Scientist: The target is a DUF3617 domain-containing protein from Sphingomonas, with the sequence MMMRRCAAAAALCLSLAACGSKPTVDETNASVEDVSQAVREASGEEGLLRPGKWQSSVTIEKMSVPGMPPEAAERMQSAMQQPRTAEACLTEEQAKEPGANFFAGNDNCRYDHFRMKGGKIDAQMRCASGAATQVMKMAGTYSSTSYDMRMESDTTGGEAGQAMTMTMRVESRRTGDCDEKAS
The binder is a 65-residue minibinder, starting from MKKFFGIFGFLKELKDGMREILKSIFEDFKKKKNDDDDDDKIEKAFKKIIKTFDDFMDQFFNIFA

A model of the two together, with the target as the first chain:
Amino acid sequence: MMMRRCAAAAALCLSLAACGSKPTVDETNASVEDVSQAVREASGEEGLLRPGKWQSSVTIEKMSVPGMPPEAAERMQSAMQQPRTAEACLTEEQAKEPGANFFAGNDNCRYDHFRMKGGKIDAQMRCASGAATQVMKMAGTYSSTSYDMRMESDTTGGEAGQAMTMTMRVESRRTGDCDEKAS
Amino acid sequence: MKKFFGIFGFLKELKDGMREILKSIFEDFKKKKNDDDDDDKIEKAFKKIIKTFDDFMDQFFNIFA
Repeated sequence: MMMRRCAAAAALCLSLAACGSKPTVDETNASVEDVSQAVREASGEEGLLRPGKWQSSVTIEKMSVPGMPPEAAERMQSAMQQPRTAEACLTEEQAKEPGANFFAGNDNCRYDHFRMKGGKIDAQMRCASGAATQVMKMAGTYSSTSYDMRMESDTTGGEAGQAMTMTMRVESRRTGDCDEKAS
Repeated sequence: MKKFFGIFGFLKELKDGMREILKSIFEDFKKKKNDDDDDDKIEKAFKKIIKTFDDFMDQFFNIFA
């Protein structure tokens, strides 16, 4: 009785894994190239994003740039906190080969961790730039038709004036088919 | 074969579009200034903002391309 249910469930699970499973990646102390390859292998033939017209909204939610006059910094941050949009077309051909010819990653960067599971991404990358260190965090969600990512950067060390913190959010969604003269 | 840069082309187009928006915001900010004695500091700050934006988008390329 239990064996018949397990056998049927296993068959259905395999079908769902082949057709509906989202990619899983869990890397620690990994090169940029290793993470890119792992994502490519996990995403399979269909890639991560559905072809079509995509609209992206960008917001700089927070920034701190030492050396900027305080009044100017407040005005700049207020202006950049307003969401801005851009559009692009992801063609079927582009979507089917999302990383077939991707670059070797930046040799100055390495992921402390990269986790992709169930449509969620959580990552931390550490980069050297001269004597400065930049730590970039990314967290968010995605599906074949949307993504919503918040990224944080904290640059420290190095020469005076290299310090910075910034938080950016990117929200994107597929809004329809591409125009005939896709741009 | 030339389409082999697939999703990189799409992501680059998004990055370039978003960068132009940031530049437009900065140019509007410059036009509204009343005093020029802070221009150098403000320009340096903007260069750091753009560099950080580029770094964020490079991380996107590593994930989605």
Every structure here is computed, and so is every binding effect, so read each one as a prediction and not a measurement. The first variant makes three substitutions in the starting binder: phenylalanine 29 to tyrosine, isoleucine 49 to valine and aspartate 55 to asparagine. What happens?

Colleague: In the start, Phe29 touches the target's Ala72, Ile49 sits against Met63, Val65 and Met164, and Asp55 hydrogen-bonds to Gln134 beside Met136. The trio is predicted to be neutral, so the start remains the running best. Tyr29 moves to Pro69, Val49 stays among greasy residues, and Asn55 keeps the bond to Gln134. Each replacement resembles what it replaces, which probably explains the small effect.

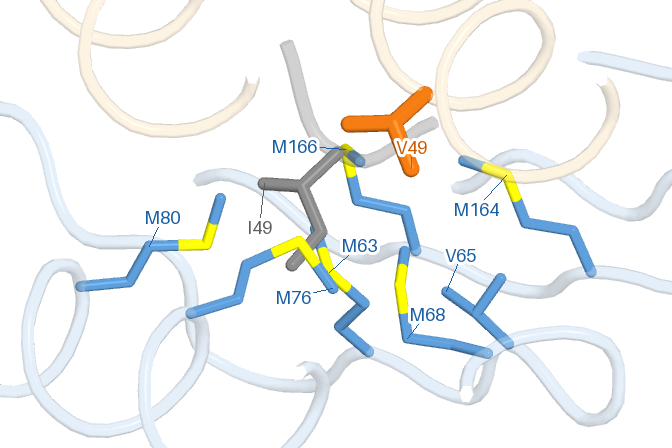
Isoleucine 49 to valine, with the old side chain in gray, the new one in orange and target residues including Met63, Val65, Met76 and Met164 in blue. Here and below, any dashes link polar atoms that lie close in one sampled model; the text goes by what most predictions agree on, which may be fewer bonds.

Scientist: Now phenylalanine 4 to tyrosine, together with isoleucine 49 to valine again. How does that pair do?

Colleague: Phe4, in the N-terminal loop, has no lasting target contact, and Ile49 is placed as before. Predicted binding is essentially unchanged, and the start stays in front. Tyr4 now reaches the target's Phe102, while Val49 lies on Met63, Val65 and Met166. Valine is only slightly smaller than isoleucine, so this pocket seems to accept either.

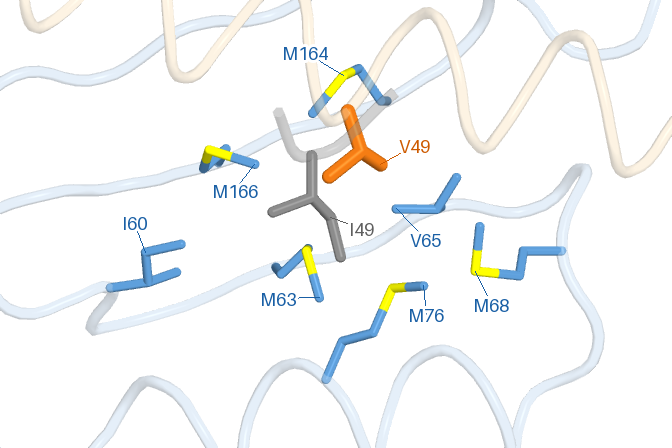
Isoleucine 49 to valine, shown with the target's Met63, Val65, Met164 and Met166.

Scientist: Next, phenylalanine 29 to isoleucine, lysine 32 to leucine and phenylalanine 53 to arginine, all on the start.

Colleague: Phe29 rests on Ala72, Lys32 only grazes Arg75, and Phe53, on the second helix, covers Met168. This variant is predicted to weaken binding, and it is dropped. The model can't place the three new side chains reliably, so there are no new contacts to read. A likely contributor is Arg53, which brings a positive charge to a greasy, methionine-lined surface, but the trio doesn't isolate it.

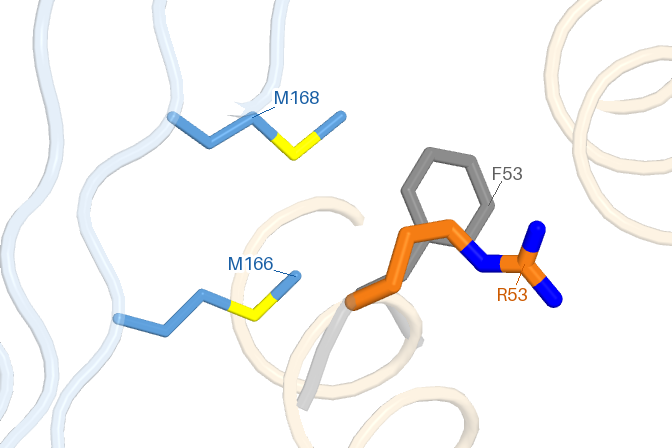
Phenylalanine 53 to arginine, beside the target's Met166 and Met168.

Scientist: What about phenylalanine 8 to isoleucine, phenylalanine 29 to leucine and lysine 32 to glutamate?

Colleague: Phe8 packs against the target's Phe102 and Phe103, Phe29 against Ala72, and Lys32 sits loosely near Arg75, a residue of like charge. The prediction is neutral, and the running best doesn't change. Ile8 keeps only Phe102, Leu29 shifts to Arg75, and Glu32 forms a salt bridge with Arg75. Opposite charges now pair, but the contacts don't show why that brings no net gain.

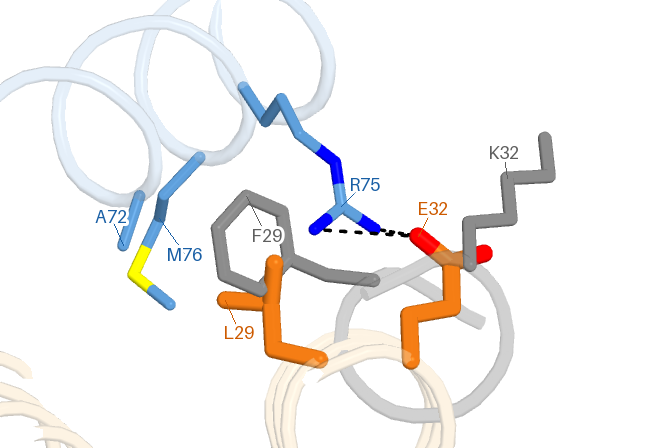
Phenylalanine 29 to leucine and lysine 32 to glutamate, near the target's Ala72, Arg75 and Met76.

Scientist: Then phenylalanine 10 to tryptophan, with isoleucine 49 to valine once more.

Colleague: Phe10, on the first helix, touches Ala88, and Ile49 has its usual greasy neighbors. Predicted binding is neither stronger nor weaker, so the start is kept. Trp10 lies on Ser56, Val58 and Ala86, and Val49 on Met63, Met164 and Met166. The larger ring finds more neighbors, though the prediction doesn't reward it.

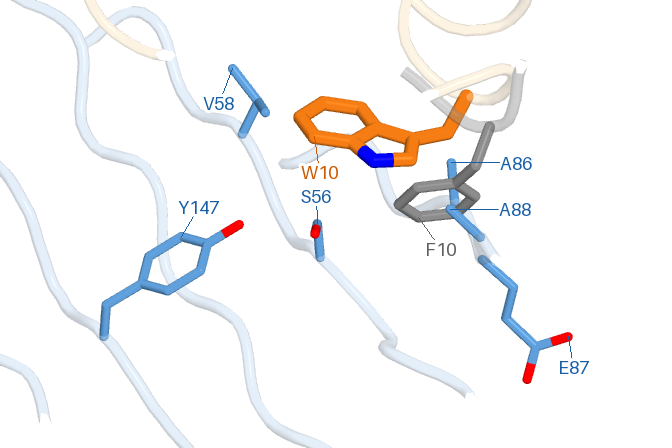
Phenylalanine 10 to tryptophan, with the old binder laid onto the new pose and the target's Ser56, Val58, Ala86 and Ala88 drawn.

Scientist: Now two substitutions on the second helix: lysine 48 to leucine and phenylalanine 60 to isoleucine.

Colleague: Lys48's side chain hydrogen-bonds to the backbone of Gly161. Phe60 is buried among Met138, Tyr147, Met149, Met151 and Val170. Predicted binding is far stronger, and this variant becomes the running best. Leu48 packs on Thr155 and Met164, while Ile60 keeps Tyr147, Met151 and Val170. Elsewhere, Ile7 gains Phe102 and Lys51 hydrogen-bonds to Gln134. An uncharged leucine probably suits Met164 better than lysine does, but the two changes came together, so neither can claim the gain.

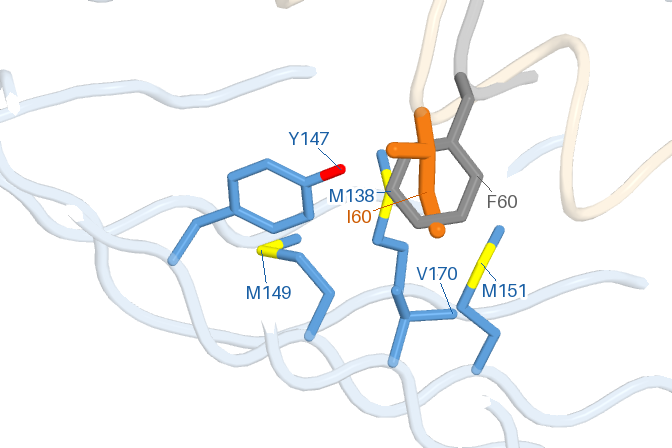
Phenylalanine 60 to isoleucine, among the target's Met138, Tyr147, Met149, Met151 and Val170.

Scientist: On that new background, try phenylalanine 10 to leucine, isoleucine 42 to threonine and phenylalanine 61 to isoleucine.

Colleague: Here Phe10 touches Ser56, Ala86 and Ala88, Ile42 covers Met68, Pro69 and Ala72, and Phe61 meets Phe102. The trio is predicted to be deleterious, and it isn't carried forward. The binder settles in a different pose. Leu10 actually gains neighbors, including Val58 and Arg84, but Thr42 and Ile61 lose lasting contact. Threonine is smaller and more polar than isoleucine, which may leave the patch around Pro69 poorly covered.

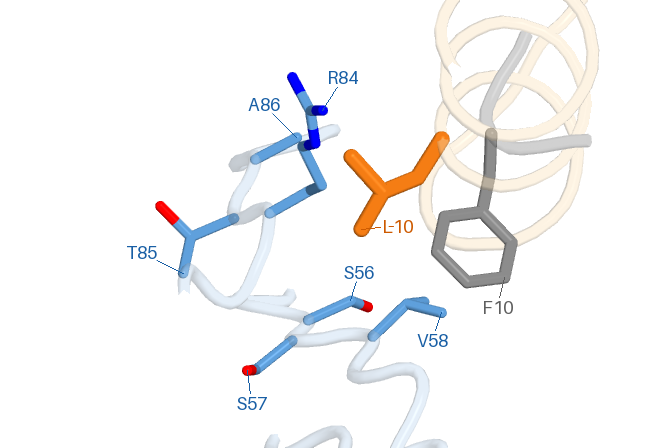
Phenylalanine 10 to leucine, with the old binder laid onto the new pose and the target's Ser56, Val58, Arg84 and Ala86 drawn.

Scientist: And phenylalanine 8 to tryptophan, leucine 22 to phenylalanine and leucine 48 to phenylalanine?

Colleague: Phe8 lies on Asn101 and Phe102, Leu22 on Met76 and Met80, and Leu48 on Thr155 and Met164. Predicted binding is weaker, so the running best holds. The pose shifts: Trp8 has no steady partner, Phe22 trades Met80 for Met63, and Phe48 leaves Met164 for Gly158, Gln162 and Ala163. All three side chains grew, and the extra bulk may be what pushes the binder out of place.

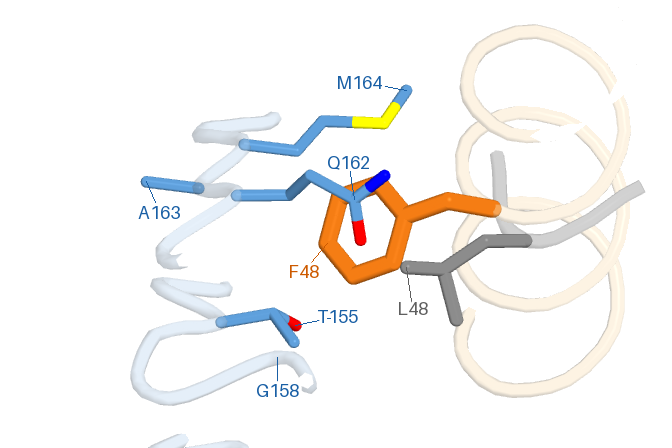
Leucine 48 to phenylalanine, with the old binder laid onto the new pose and the target's Thr155, Gln162, Ala163 and Met164 drawn.

Scientist: Next come glycine 6 to serine, isoleucine 49 to leucine and phenylalanine 56 to methionine.

Colleague: Gly6 only brushes Ala88, Cys89 and Gln94. Ile49 packs on Met63, Met76 and Met166, and Phe56 on Met136, Met151, Glu152, Ser153, Met166 and Met168. The set is predicted to strengthen binding, and it becomes the running best. Ser6 makes no steady contact, Leu49 touches Met63, Val65, Met164 and Met166, and Met56 gives up Met136 but adds Thr167. Methionine is slimmer than phenylalanine and may fit more easily here, though the credit is shared.

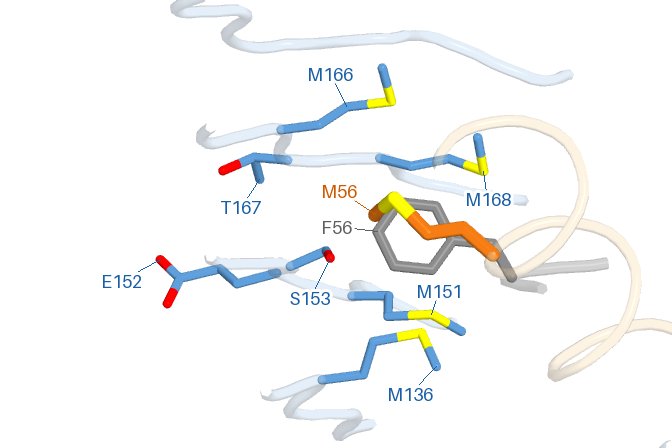
Phenylalanine 56 to methionine, near the target's Met136, Met151, Glu152, Met166 and Met168.

Scientist: From there: methionine 18 to valine, alanine 45 to lysine and phenylalanine 64 to methionine.

Colleague: Met18 reaches Val58, Ile60, Met80 and Arg84. Ala45 sits on Gly67 and Met68, and Phe64 fills a pocket of Leu48, Leu49, Ile121, Tyr142, Tyr147 and Met149. The prediction is for weaker binding, and the variant is set aside. Val18 keeps only Met80, and Met64 loses Leu48 and Ile121. Lys45 does gain a side-chain hydrogen bond to the backbone of Pro66. Shorter Val18 and ringless Met64 probably cover less surface than that bond repays.

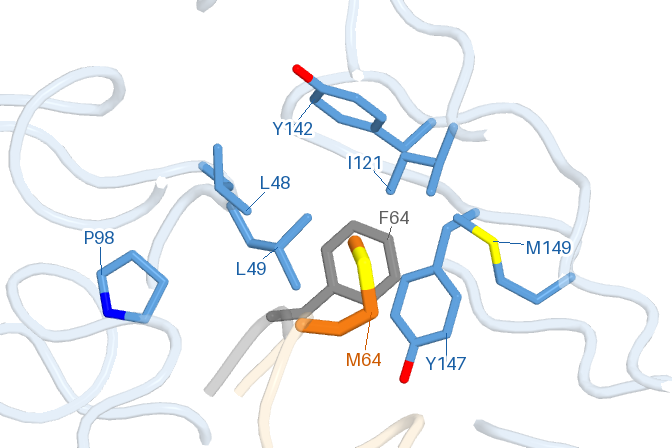
Phenylalanine 64 to methionine, in the pocket of the target's Leu48, Leu49, Ile121, Tyr142, Tyr147 and Met149.

Scientist: Consider leucine 49 to valine, phenylalanine 53 to tyrosine and methionine 57 to leucine.

Colleague: Leu49 packs on Met63, Val65, Met164 and Met166, Phe53 on Ile60, Met166 and Met168, and Met57 on Val58 and Met168. This combination is predicted to be beneficial and is carried forward. Val49 swaps Met166 for Met80, Tyr53 keeps its neighbors and adds Met80, and Leu57 holds the same two. At the other end, Met1 now touches Gln55, Thr85 and Ala86. Tyrosine keeps the aromatic ring, which may be why position 53 accepts it, but no single change is isolated.

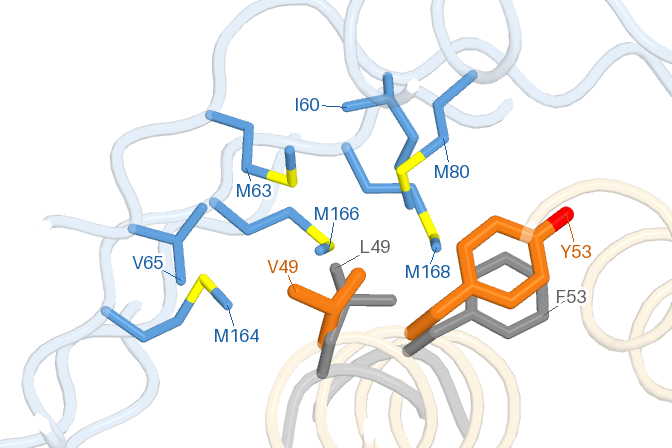
Leucine 49 to valine and phenylalanine 53 to tyrosine, with the target's Ile60, Met63, Met80, Met164, Met166 and Met168.

Scientist: Now lysine 32 to asparagine, phenylalanine 46 to methionine and methionine 56 back to phenylalanine.

Colleague: Lys32 hovers near Glu71, Phe46 covers Met76, and Met56 spans Met151 to Ser153 and Met166 to Met168. Predicted binding is weaker, and the running best stands. Asn32 touches nothing steadily, and Met46 hardly meets Met76. Phe56 turns toward Met138, Met149 and Val170, giving up Glu152, Ser153 and Met166, and Met1 loses its contacts. The bulkier ring at 56 may fit less well, which agrees with the earlier swap to methionine without proving it.

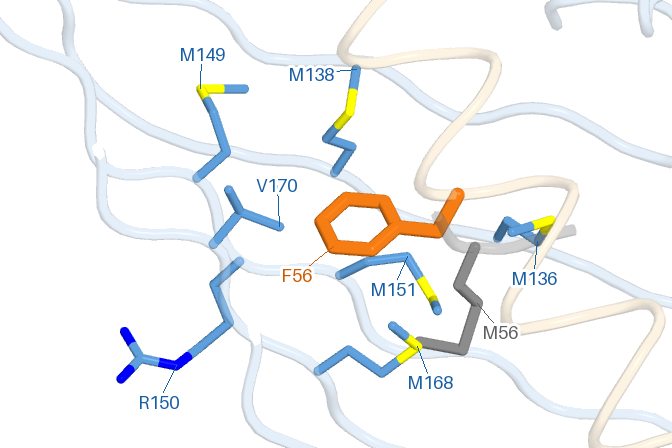
Methionine 56 to phenylalanine, with the target's Met138, Met149, Met151, Met168 and Val170.

Scientist: How about methionine 1 to tyrosine with glutamine 59 to methionine?

Colleague: Met1 touches Gln55, Thr85 and Ala86. Gln59 hydrogen-bonds to Tyr111 and packs on Met125, Met136 and Met151. The pair is predicted to be neutral, so nothing is carried over. Tyr1 keeps only Thr85, while Met59 adds Phe103 and Met138. At 59, greasy contact may simply make up for the lost hydrogen bond.

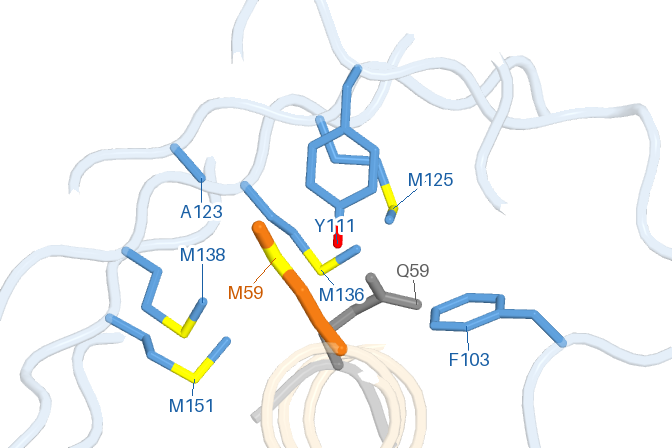
Glutamine 59 to methionine, near the target's Phe103, Tyr111, Met125, Met136, Met138 and Met151.

Scientist: Then phenylalanine 5 to aspartate, glycine 17 to threonine and alanine 45 to leucine.

Colleague: Phe5 touches Ala182, Gly17 scarcely meets Arg84, and Ala45 packs on Gly67 and Met68. The prediction is stronger binding, and this is the new running best. Asp5 and Thr17 make only marginal contact, with Cys89 and Arg84. Leu45 keeps Gly67 and Met68 and adds Gln162, and Ser6 now hydrogen-bonds to Gln94. Leucine's larger greasy side chain probably helps over Met68, though its share can't be separated.

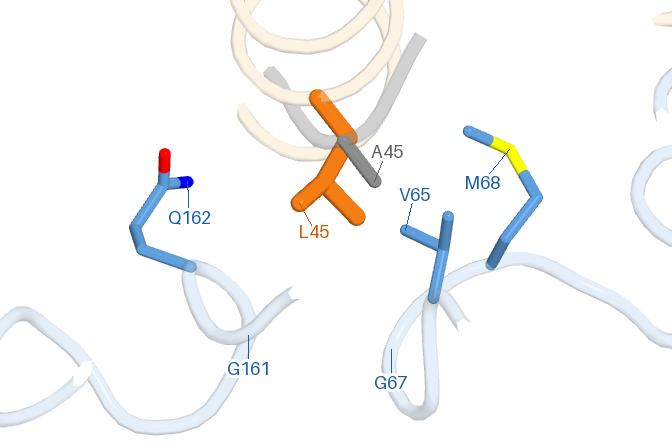
Alanine 45 to leucine, over the target's Gly67, Met68 and Gln162.

Scientist: On that one, phenylalanine 29 to tyrosine, phenylalanine 46 to leucine and asparagine 62 to glycine.

Colleague: Phe29 sits on Pro69 and Phe46 on Met68 and Met76. Asn62's backbone bonds to that of Gly99, and its side chain bonds to the backbone of Asn101. Binding is predicted to stay level, and the running best is unchanged. Tyr29 adds Ala72, and Leu46 loosens its hold. Gly62 has no side chain to reach Asn101 but keeps the backbone bond to Gly99, which may be enough.

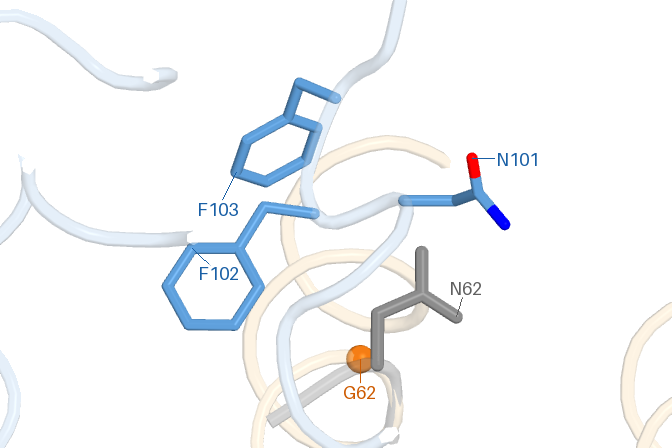
Asparagine 62 to glycine, near the target's Asn101, Phe102 and Phe103.

Scientist: And isoleucine 42 to leucine, glutamine 59 to valine and asparagine 62 to glycine?

Colleague: Ile42 lies on Pro69, Gln59 on Phe103, Met125, Met136 and Met151, and Asn62 is bonded as just described. This is predicted to be neutral too, and it doesn't replace the running best. Leu42 keeps Pro69, Val59 adds Met138, and Gly62 again retains only the Gly99 bond. Leucine matches isoleucine in size and greasiness, so little change at 42 is unsurprising.

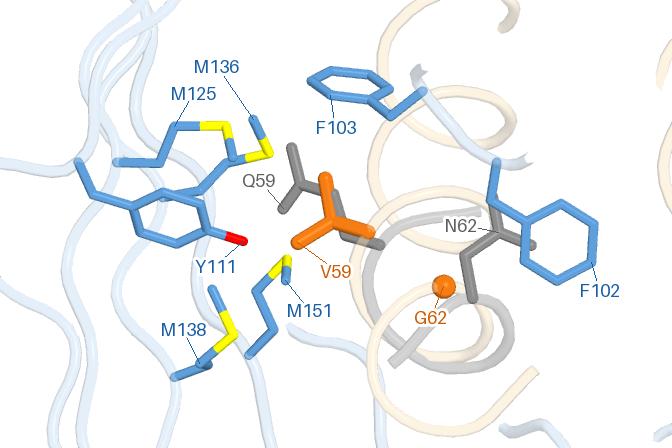
Glutamine 59 to valine and asparagine 62 to glycine, with the target's Phe102, Phe103, Met125, Met136 and Met138.

Scientist: Which design finishes as the overall best?

Colleague: The one with Asp5, Thr17 and Leu45, built on the earlier gains. Its predicted binding is far stronger than the start's, and its sequence is MKKFDSIFGFLKELKDTMREILKSIFEDFKKKKNDDDDDDKIEKLFKLVIKTYDDMLDQIFNIFA

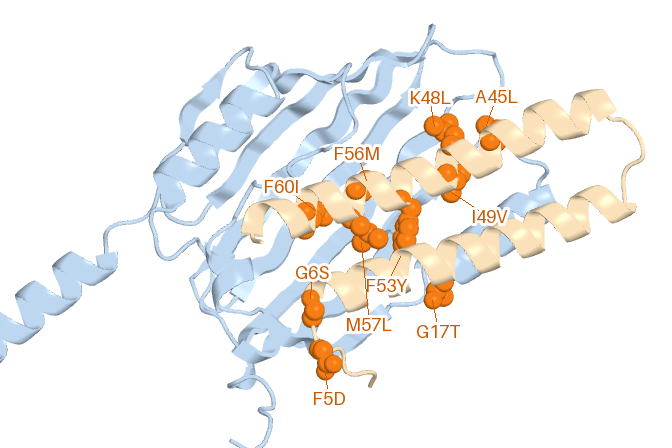
The whole final complex, with the target in pale blue, the binder in pale orange and the side chains that differ from the start as orange spheres.

Scientist: So what does this target want from a binder?

Colleague: Mostly a greasy second helix laid over its methionine-rich surface. The predictions favor leucine at 45 and 48, a mid-sized aliphatic at 49, an aromatic at 53, methionine at 56, isoleucine at 60 and phenylalanine at 64. Position 49 is the forgiving one, since isoleucine, leucine and valine all serve. Position 59 accepts glutamine, methionine or valine, and 62 tolerates glycine.

On the first helix, Phe10, Met18 and Leu22 cover Val58, Met76, Met80 and Arg84, while Lys32 can pair with Glu71.

The things to avoid are arginine at 53, threonine at 42, and extra bulk at 8, 22 and 48. Each appeared only in a weaker-predicted group, so these are cautions, not proven causes. The gains also came in groups, so testing those substitutions singly would show which ones matter.